Designing a helical minibinder against a Mesorhizobium acyl carrier protein

A surface that mixes exposed hydrocarbon with carboxylates sets a binder two tasks: cover the nonpolar side chains, and leave each acidic group with either water or a polar partner. This site, on an acyl carrier protein from an unclassified Mesorhizobium, is such a surface. All structures and binding effects described here are computed, not measured.

Target sequence: MAEKVVEPGKLNMFSNDDPRKIFLDEVKNIIGDNEICLDDNFFDVGGDSLIAAELQANLDKSNNWRSPQLDEIIEAATFGDLYERICIRNHPSK

Starting binder, 87 residues: PSEERKLASEALMILSRPGGPSLEAVREARELIDRIDDDYIRELIAKNAAQNASDRASELSPEALEELRELARRLSDSEEVRALLAN

Structure prediction before any mutation:
């Protein structure tokens, strides 16, 4: 991304079309907690296996990630680690 | 609602073991699930069961695999569950 001037100044932030941010926004919506960050653990934010099944069912598939397994959600240390496990890592030519 | 959520949570943990559940584990989960009437919860469990059957077929005994597939069909006839069971 070319350097973008944003109000109220120059911040080095990732864009809204970053698939990691999109993923996290979906997690926030499904769990109902806008304070969740990529470094949070699923159980620390109030997750349980039924909420994990909701994530499994309701995270939209995209070209950027596959559907997670429930054990993947439970075993990931953080939401960032979960994303890295399910993301579609890619050669751009694929 | 609280009782059914607890039953669902226990059943999902049984079904989602690394390497997949044994036949006895699937039967144990089914007994818990038979006490759940909520269609939304049943659909969630069906999707989980179908996903496990699809992804873990080679790790499951033939009997556990068929029991898991039957559990998913018993819980839901949705297009998504049918698609998961078809591979």
């Amino acid at each position: 991304m070319a350097e973008k001037v944003v109000e109220p100044g120059k911040l080095n932030m990732f864009s809204n079309d970053d698939p990691r941010k999109i993923f996290l926004d979906e997690v926030k919506n499904i769990i109902g907690d806008n304070e969740i960050c990529l470094d949070d653990n699923f159980f620390d934010v109030g997750g349980d296996s039924l909420i994990a099944a909701e994530l499994q069912a309701n995270l939209d598939k995209s070209n950027n990630w596959r559907s997670p397994q429930l054990d993947e959600i439970i075993e990931a240390a953080t939401f960032g680690d979960l994303y890295e496990r399910i993301c579609i890592r890619n050669h751009p030519s694929k | 609602p609280s009782e059914e959520r607890k039953l669902a949570s226990e059943a999902l943990m049984i079904l989602s073991r690394p390497g997949g559940p044994s036949l006895e584990a699937v039967r144990e989960a089914r007994e818990l699930i038979d006490r759940i009437d909520d269609d939304y919860i049943r659909e969630l469990i069906a999707k989980n069961a179908a996903q496990n059957a699809s992804d873990r077929a080679s790790e499951l005994s033939p009997e556990a695999l068929e029991e898991l597939r039957e559990l998913a069909r018993r819980l839901s006839d949705s297009e998504e569950v049918r698609a998961l069971l078809a591979n």

Target residues are always labelled as such; all others are the binder's. In the starting model, Arg5, Ala8 and Leu12 of helix 1 gather around target Leu50, Met13 meets target Ile74, and Ser16 in the following loop rests on target Leu70. From helix 3, Tyr40 hydrogen-bonds to target Glu54, Leu44 covers target Ala53 and Glu54, Asp55 hydrogen-bonds to target Gln69, and Arg56 pairs with target Asp71. Each mutant is made from, and compared with, the baseline: the best design so far.

1. Ser9→Val + Gln51→Tyr is predicted to bind more tightly and becomes the baseline. Val9 keeps the backbone hydrogen bond to target Ser49 and adds packing against target Asp48. In helix 3, Gln51 only grazes target Gln56, whereas Tyr51 lies against target Gln56 and Ser67 and makes a backbone hydrogen bond to target Gln69. Both plausibly bury more surface, but their contributions cannot be separated.

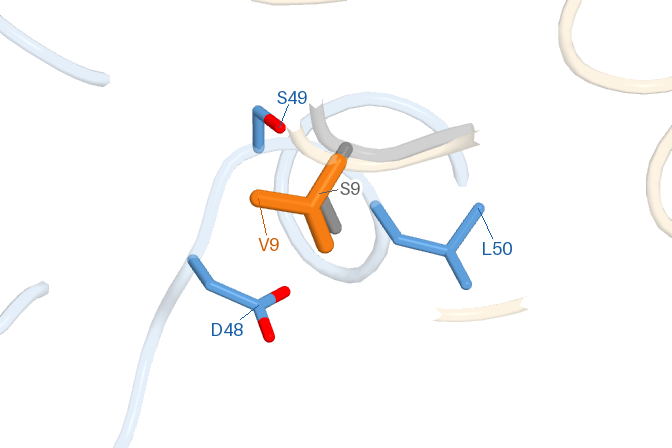
Ser9→Val beside target Asp48, Ser49 and Leu50, with the old side chain gray, the new one orange and target residues blue. In every panel, a dashed line is a polar contact in that particular model; the text follows the consensus of the predictions, so the two can differ.

2. Leu12→Val + Ser16→Ile + Leu44→Tyr is predicted to be severely damaging, and no reliable complex emerges. In the baseline, Leu12 spans target Ser49, Leu50, Ala53 and Leu70. Valine may be too short for that role, while tyrosine may crowd the space Leu44 fills.

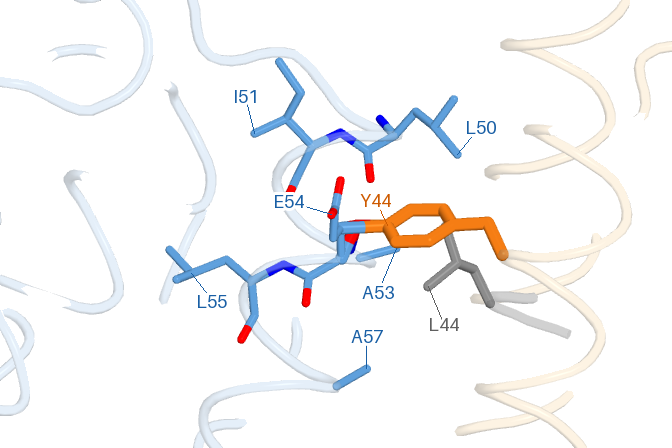
Leu44→Tyr near target Leu50, Ala53, Glu54 and Ala57.

3. With Leu12→Met + Ser16→Gln + Asn48→Leu, the design is predicted to bind far more weakly. Methionine trades a branched shape for flexibility, and leucine cannot reproduce the hydrogen bond from Asn48, in helix 3, to target Gln56. Either could matter, but the mutant's placement is too uncertain to tell.

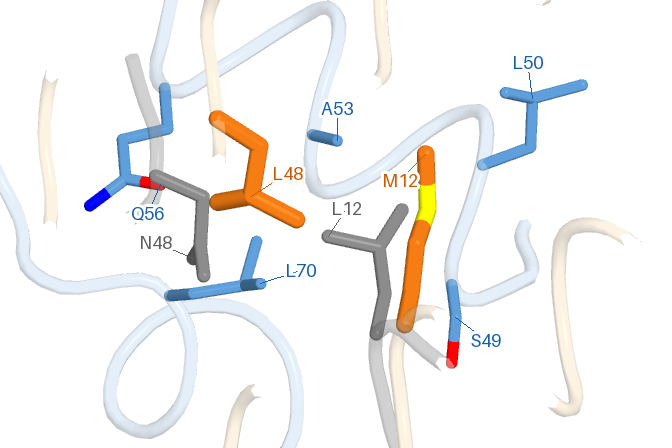
Leu12→Met and Asn48→Leu with target Leu50, Ala53, Gln56 and Leu70.

4. Ser16→Ile + Asn52→Ser is predicted to bind more weakly. Although larger than serine, Ile16 only brushes target Leu70 and Ile74, and Ser52 gives up a faint contact with target Gln69. Elsewhere, Leu12 leaves target Ala53, and Asn48 and Tyr51 lose contacts with target Gln56, suggesting that the disturbance spreads across the interface.

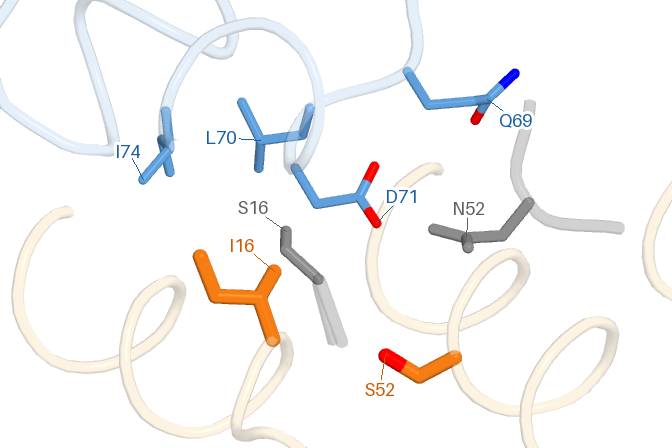
Ser16→Ile and Asn52→Ser near target Gln69, Leu70 and Ile74.

5. Lys6→Leu + Met13→Tyr + Leu84→Arg is predicted to be advantageous, and all three replacements are carried forward. The baseline's Met13 rests on target Ser49; the broader tyrosine also reaches target Phe43 and Ile74. Arg84 gives helix 5 a salt bridge to target Asp60, where leucine makes no lasting contact. Position 6 stays off the interface. Tyr51 also gains packing on target Asp60, while Asn48 loses its bond to target Gln56. Both the ring and the charge pair are plausible contributors.

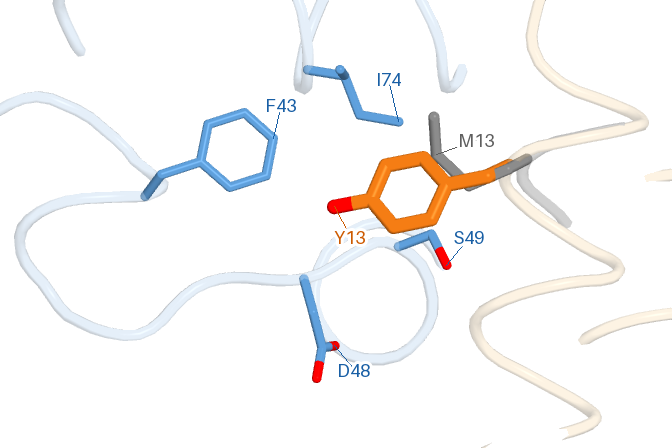
Met13→Tyr among target Phe43, Ser49 and Ile74.

6. Arg5→His + Ser16→Tyr + Leu44→Asn is predicted to bind much more weakly, with no dependable docking. The baseline's Arg5 both pairs with target Asp48 and lies against target Leu50; histidine, shorter and mostly neutral, is unlikely to do both. Asn44 would also put a polar amide over the methyl group of target Ala53.

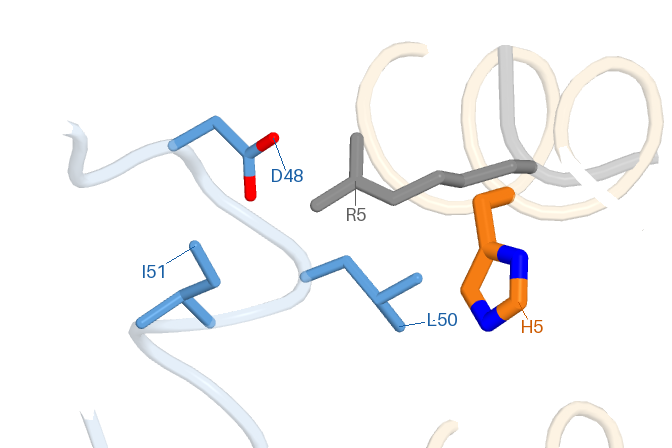
Arg5→His, overlaid on the baseline pose, with target Asp48, Leu50 and Ile51.

7. Leu12→Pro + Asn52→Gly + Asp55→Glu is predicted to be highly damaging. No trustworthy complex is available to inspect, but proline removes a helical backbone hydrogen bond along with the leucine side chain, and glycine tends to loosen helices. Both contact helices may therefore be compromised.

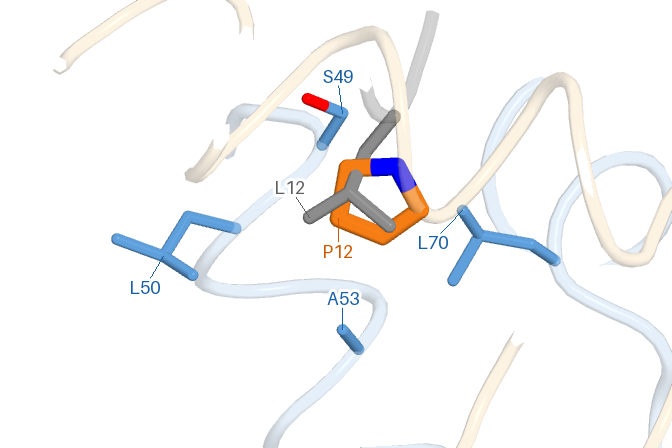
Leu12→Pro, overlaid on the baseline pose, with target Ser49, Leu50, Ala53 and Leu70.

8. For Ser16→Pro + Pro18→Tyr + Leu44→Arg, much weaker binding is predicted, in a different orientation. Position 16 moves from target Leu70 to target Ala57, and position 18 skims target Asp60, Lys61 and Asn63 instead of target Asp71 and Glu75. Arg44 pairs with target Glu54, contacts target Leu50 and Ile51, and hydrogen-bonds to the backbone of target Ile30. Attractive individual contacts need not add up to a better interface.

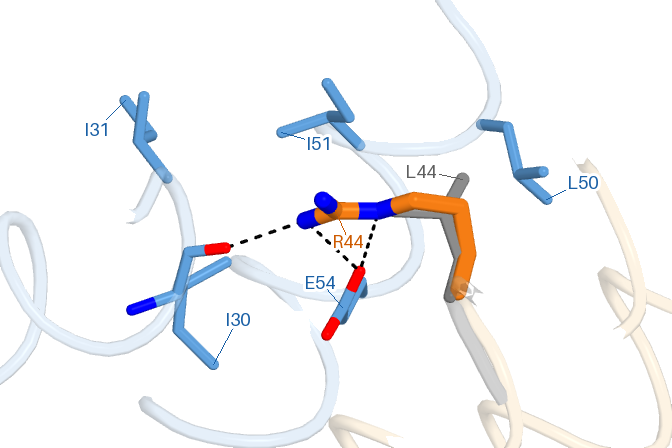
Leu44→Arg, with the old binder overlaid on the new pose, near target Ile30, Leu50, Ile51 and Glu54.

9. Tyr13→Glu + Arg17→Ser + Asn52→Leu is predicted to bind far more weakly. Glu13 abandons target Phe43 and Ile74, probably because a carboxylate suits neither those groups nor their acidic surroundings. Positions 17 and 52 lose marginal contacts. Tyr51 gains a hold on target Ser67, but Val9 loses its bond to target Ser49 and Ser16 leaves target Leu70.

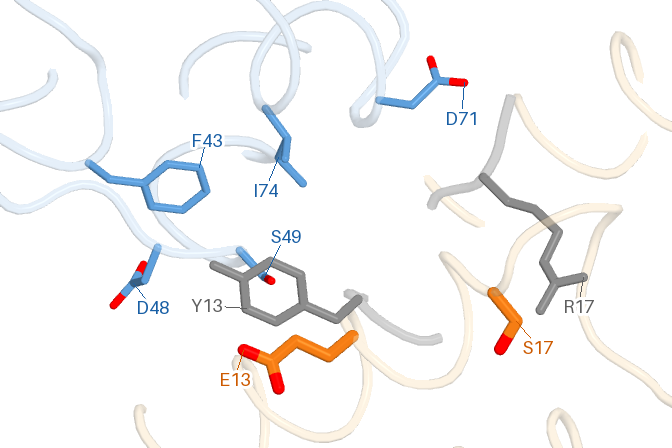
Tyr13→Glu and Arg17→Ser with target Phe43, Ser49, Asp71 and Ile74.

10. Tyr13→Asn + Tyr51→His + Asp55→His is predicted to be damaging. Asn13 exchanges aromatic packing for a hydrogen bond to target Ser49. His51 stays well engaged, bonding to target Gln56 and the backbone of target Pro68, but His55 drops the bond to target Gln69. Val9 and Leu12 also shed contacts, so the new polar bonds apparently fail to repay a looser helix 1.

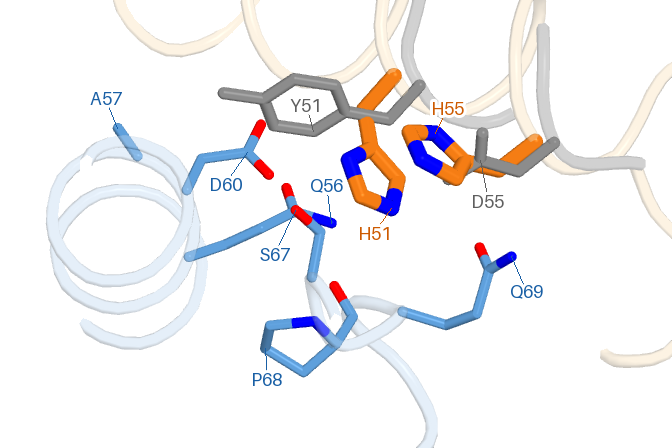
Tyr51→His and Asp55→His beside target Gln56, Ser67, Pro68 and Gln69.

11. The mutant Ser16→Ile + Asp55→Gln + Arg56→Gln is predicted to bind more weakly. Ile16 does settle against target Leu70 and Asp71, but the glutamines forfeit the hydrogen bond to target Gln69 and the salt bridge to target Asp71. Leu12 also withdraws from target Ala53 and Leu70. These losses seem to outweigh scattered gains elsewhere.

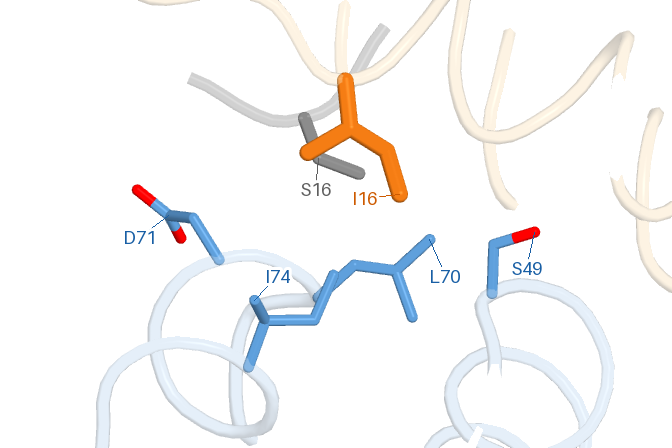
Ser16→Ile near target Leu70, Asp71 and Ile74.

12. Val9→Tyr + Asn48→Gln + Arg56→His is predicted to be severely damaging, leaving the bound arrangement unresolved. Tyrosine may be too bulky where the binder's backbone approaches target Ser49, and histidine is a poor substitute for arginine opposite target Asp71.

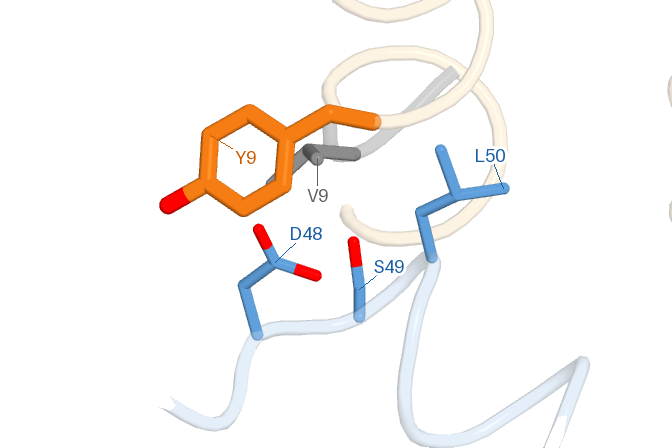
Val9→Tyr beside target Asp48, Ser49 and Leu50.

13. Val9→Asn + Arg17→Lys + Glu80→Lys is predicted to bind much more weakly. The local contacts do not explain this: Asn9 hydrogen-bonds to target Asp48 and the backbone of target Ser49 and Leu50, Lys80 in helix 5 removes a like charge near target Asp60, and position 17 loses little. The cost may lie in packing, as Leu12 leaves target Leu70 and Tyr13 leaves target Phe43 and Ser49.

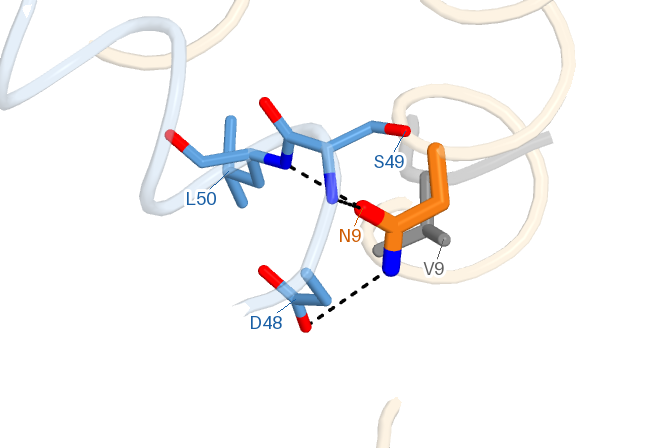
Val9→Asn with target Asp48, Ser49 and Leu50.

14. With Val9→His + Tyr51→Thr + Arg56→Asn, predicted binding is far weaker, and the binder cannot be placed reliably. Histidine may crowd target Asp48, threonine lacks the ring that covers target Gln56 and Asp60, and neutral asparagine cannot form a salt bridge with target Asp71.

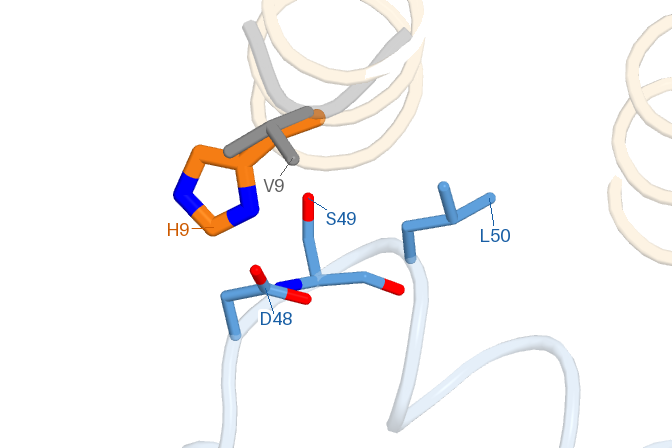
Val9→His, overlaid on the baseline pose, with target Asp48, Ser49 and Leu50.

15. Glu4→Ser + Leu44→Ile + Asp55→Ser is predicted to bind more tightly and becomes the baseline. Ile44 still covers target Ala53 and Glu54, Ser55 still bonds to target Gln69, and position 4 makes no lasting contact. Nearby, Ile41 now meets target Leu50 and Asn48 meets target Leu70, while Tyr51 trades its contacts with target Asp60 and its bond to target Gln69 for a bond to the backbone of target Ser67. Reseating helix 3 may help, as may removing two negative charges from the partner of an acidic target.

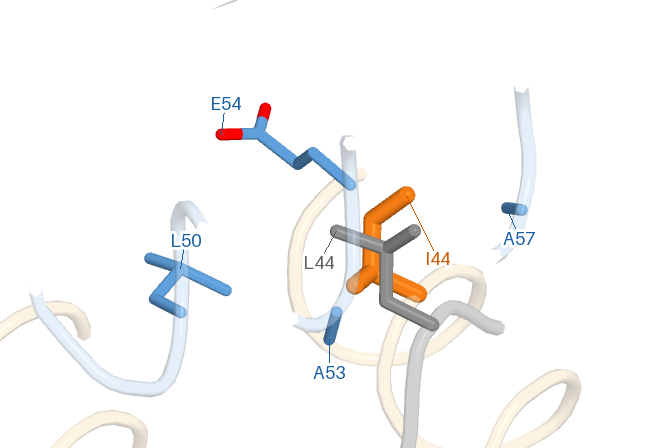
Leu44→Ile near target Leu50, Ala53, Glu54 and Ala57.

16. Arg5→Thr + Glu10→Asp + Tyr40→Thr is predicted to be highly damaging and yields no credible complex. Threonine cannot supply the charge that Arg5 offers target Asp48, and probably cannot reach target Glu54 as Tyr40 does. Glu10 has no regular partner on the target, though aspartate may destabilize helix 1.

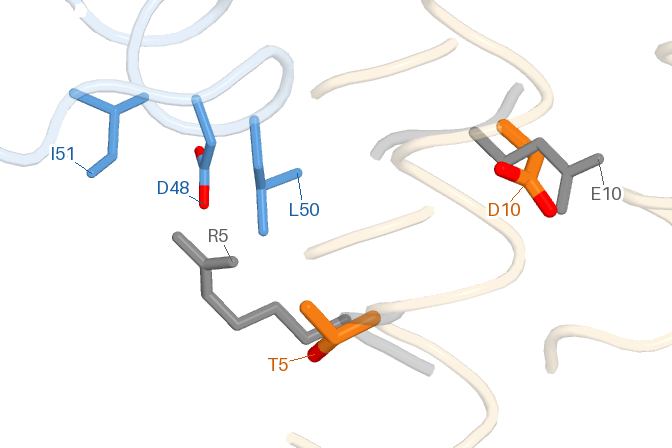
Arg5→Thr and Glu10→Asp with target Asp48, Leu50 and Ile51.

17. Tyr40→Phe + Asn48→Glu + Arg56→Lys is predicted to bind far more weakly. Lys56 keeps the salt bridge to target Asp71 but not the packing on target Gln69. Phe40, lacking the hydroxyl, disengages from target Glu54, and Glu48 stays on target Leu70 while adding negative charge. Both Leu12 and Ile44 lose target Ala53, and Leu12 also loses target Leu70. Modest chemical changes may together unsettle the hydrophobic center.

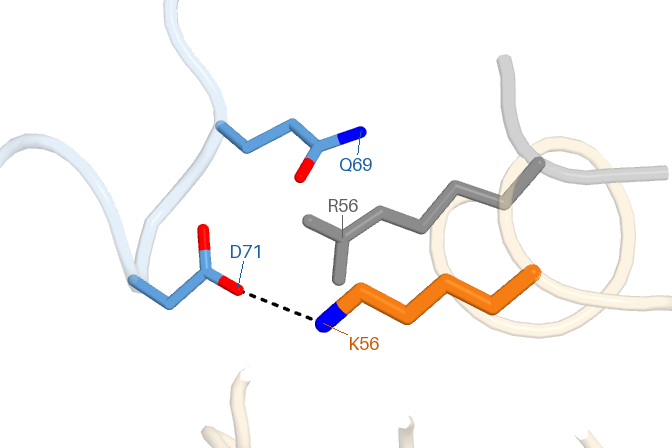
Arg56→Lys beside target Gln69 and Asp71.

18. Ala8→Met + Arg17→Asn is predicted to be severely damaging, with no well-defined binding mode. Ala8 sits directly against target Leu50, whereas Arg17 only skims target Asp71. Crowding by methionine is the simpler explanation, although every mutant that replaces Arg17 also fares badly.

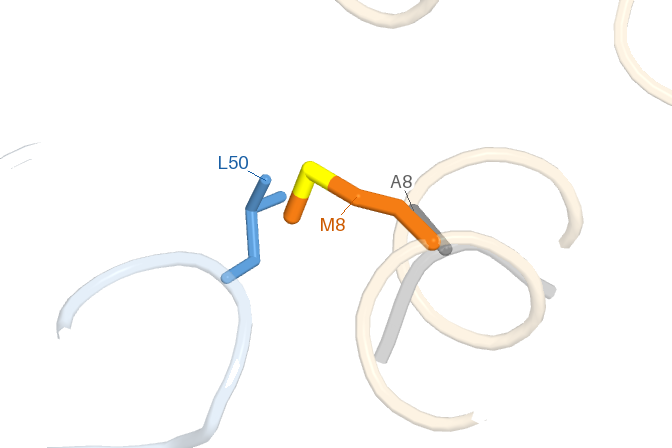
Ala8→Met, overlaid on the baseline pose, with target Leu50.

The best design is mutant 15, predicted to bind far more tightly than the start. It carries Glu4→Ser + Lys6→Leu + Ser9→Val + Met13→Tyr + Leu44→Ile + Gln51→Tyr + Asp55→Ser + Leu84→Arg.

Final sequence: PSESRLLAVEALYILSRPGGPSLEAVREARELIDRIDDDYIREIIAKNAAYNASSRASELSPEALEELRELARRLSDSEEVRARLAN

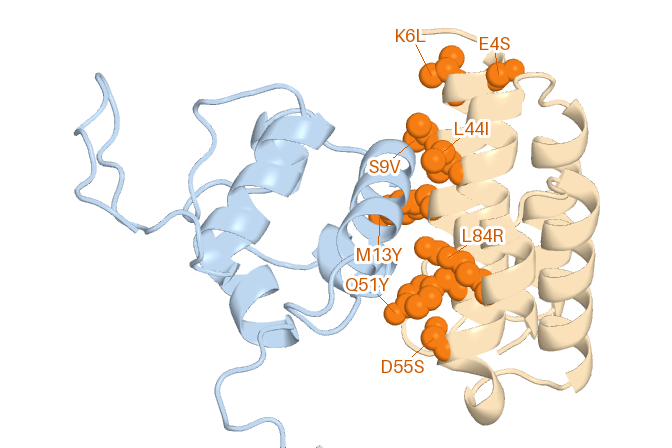
The final complex, with the target pale blue, the binder pale orange and side chains that differ from the start as orange spheres.

Because no replacement appears alone, preferences at single positions remain inferences. The predictions favor a closely fitted nonpolar center over target Leu50, Ala53 and Leu70, built from small Ala8, Leu12, Ile41 and a branched aliphatic residue at 44. Beside it they favor compact Val9 and Ser16, with tyrosine at 13 against target Ser49 and Ile74 and at 51 against target Gln56, Ser67 and Gln69.

Around this center, they favor partners for the polar groups: arginines at 5, 56 and 84 for target Asp48, Asp71 and Asp60 respectively, the Tyr40 hydroxyl for target Glu54, and a short hydrogen-bonding residue at 55 for target Gln69. They argue against bulk at 8, 9 and 16, replacing Leu12, polar or aromatic residues at 44, helix breakers in the contact helices, and new hydrogen bonds gained at the expense of central packing.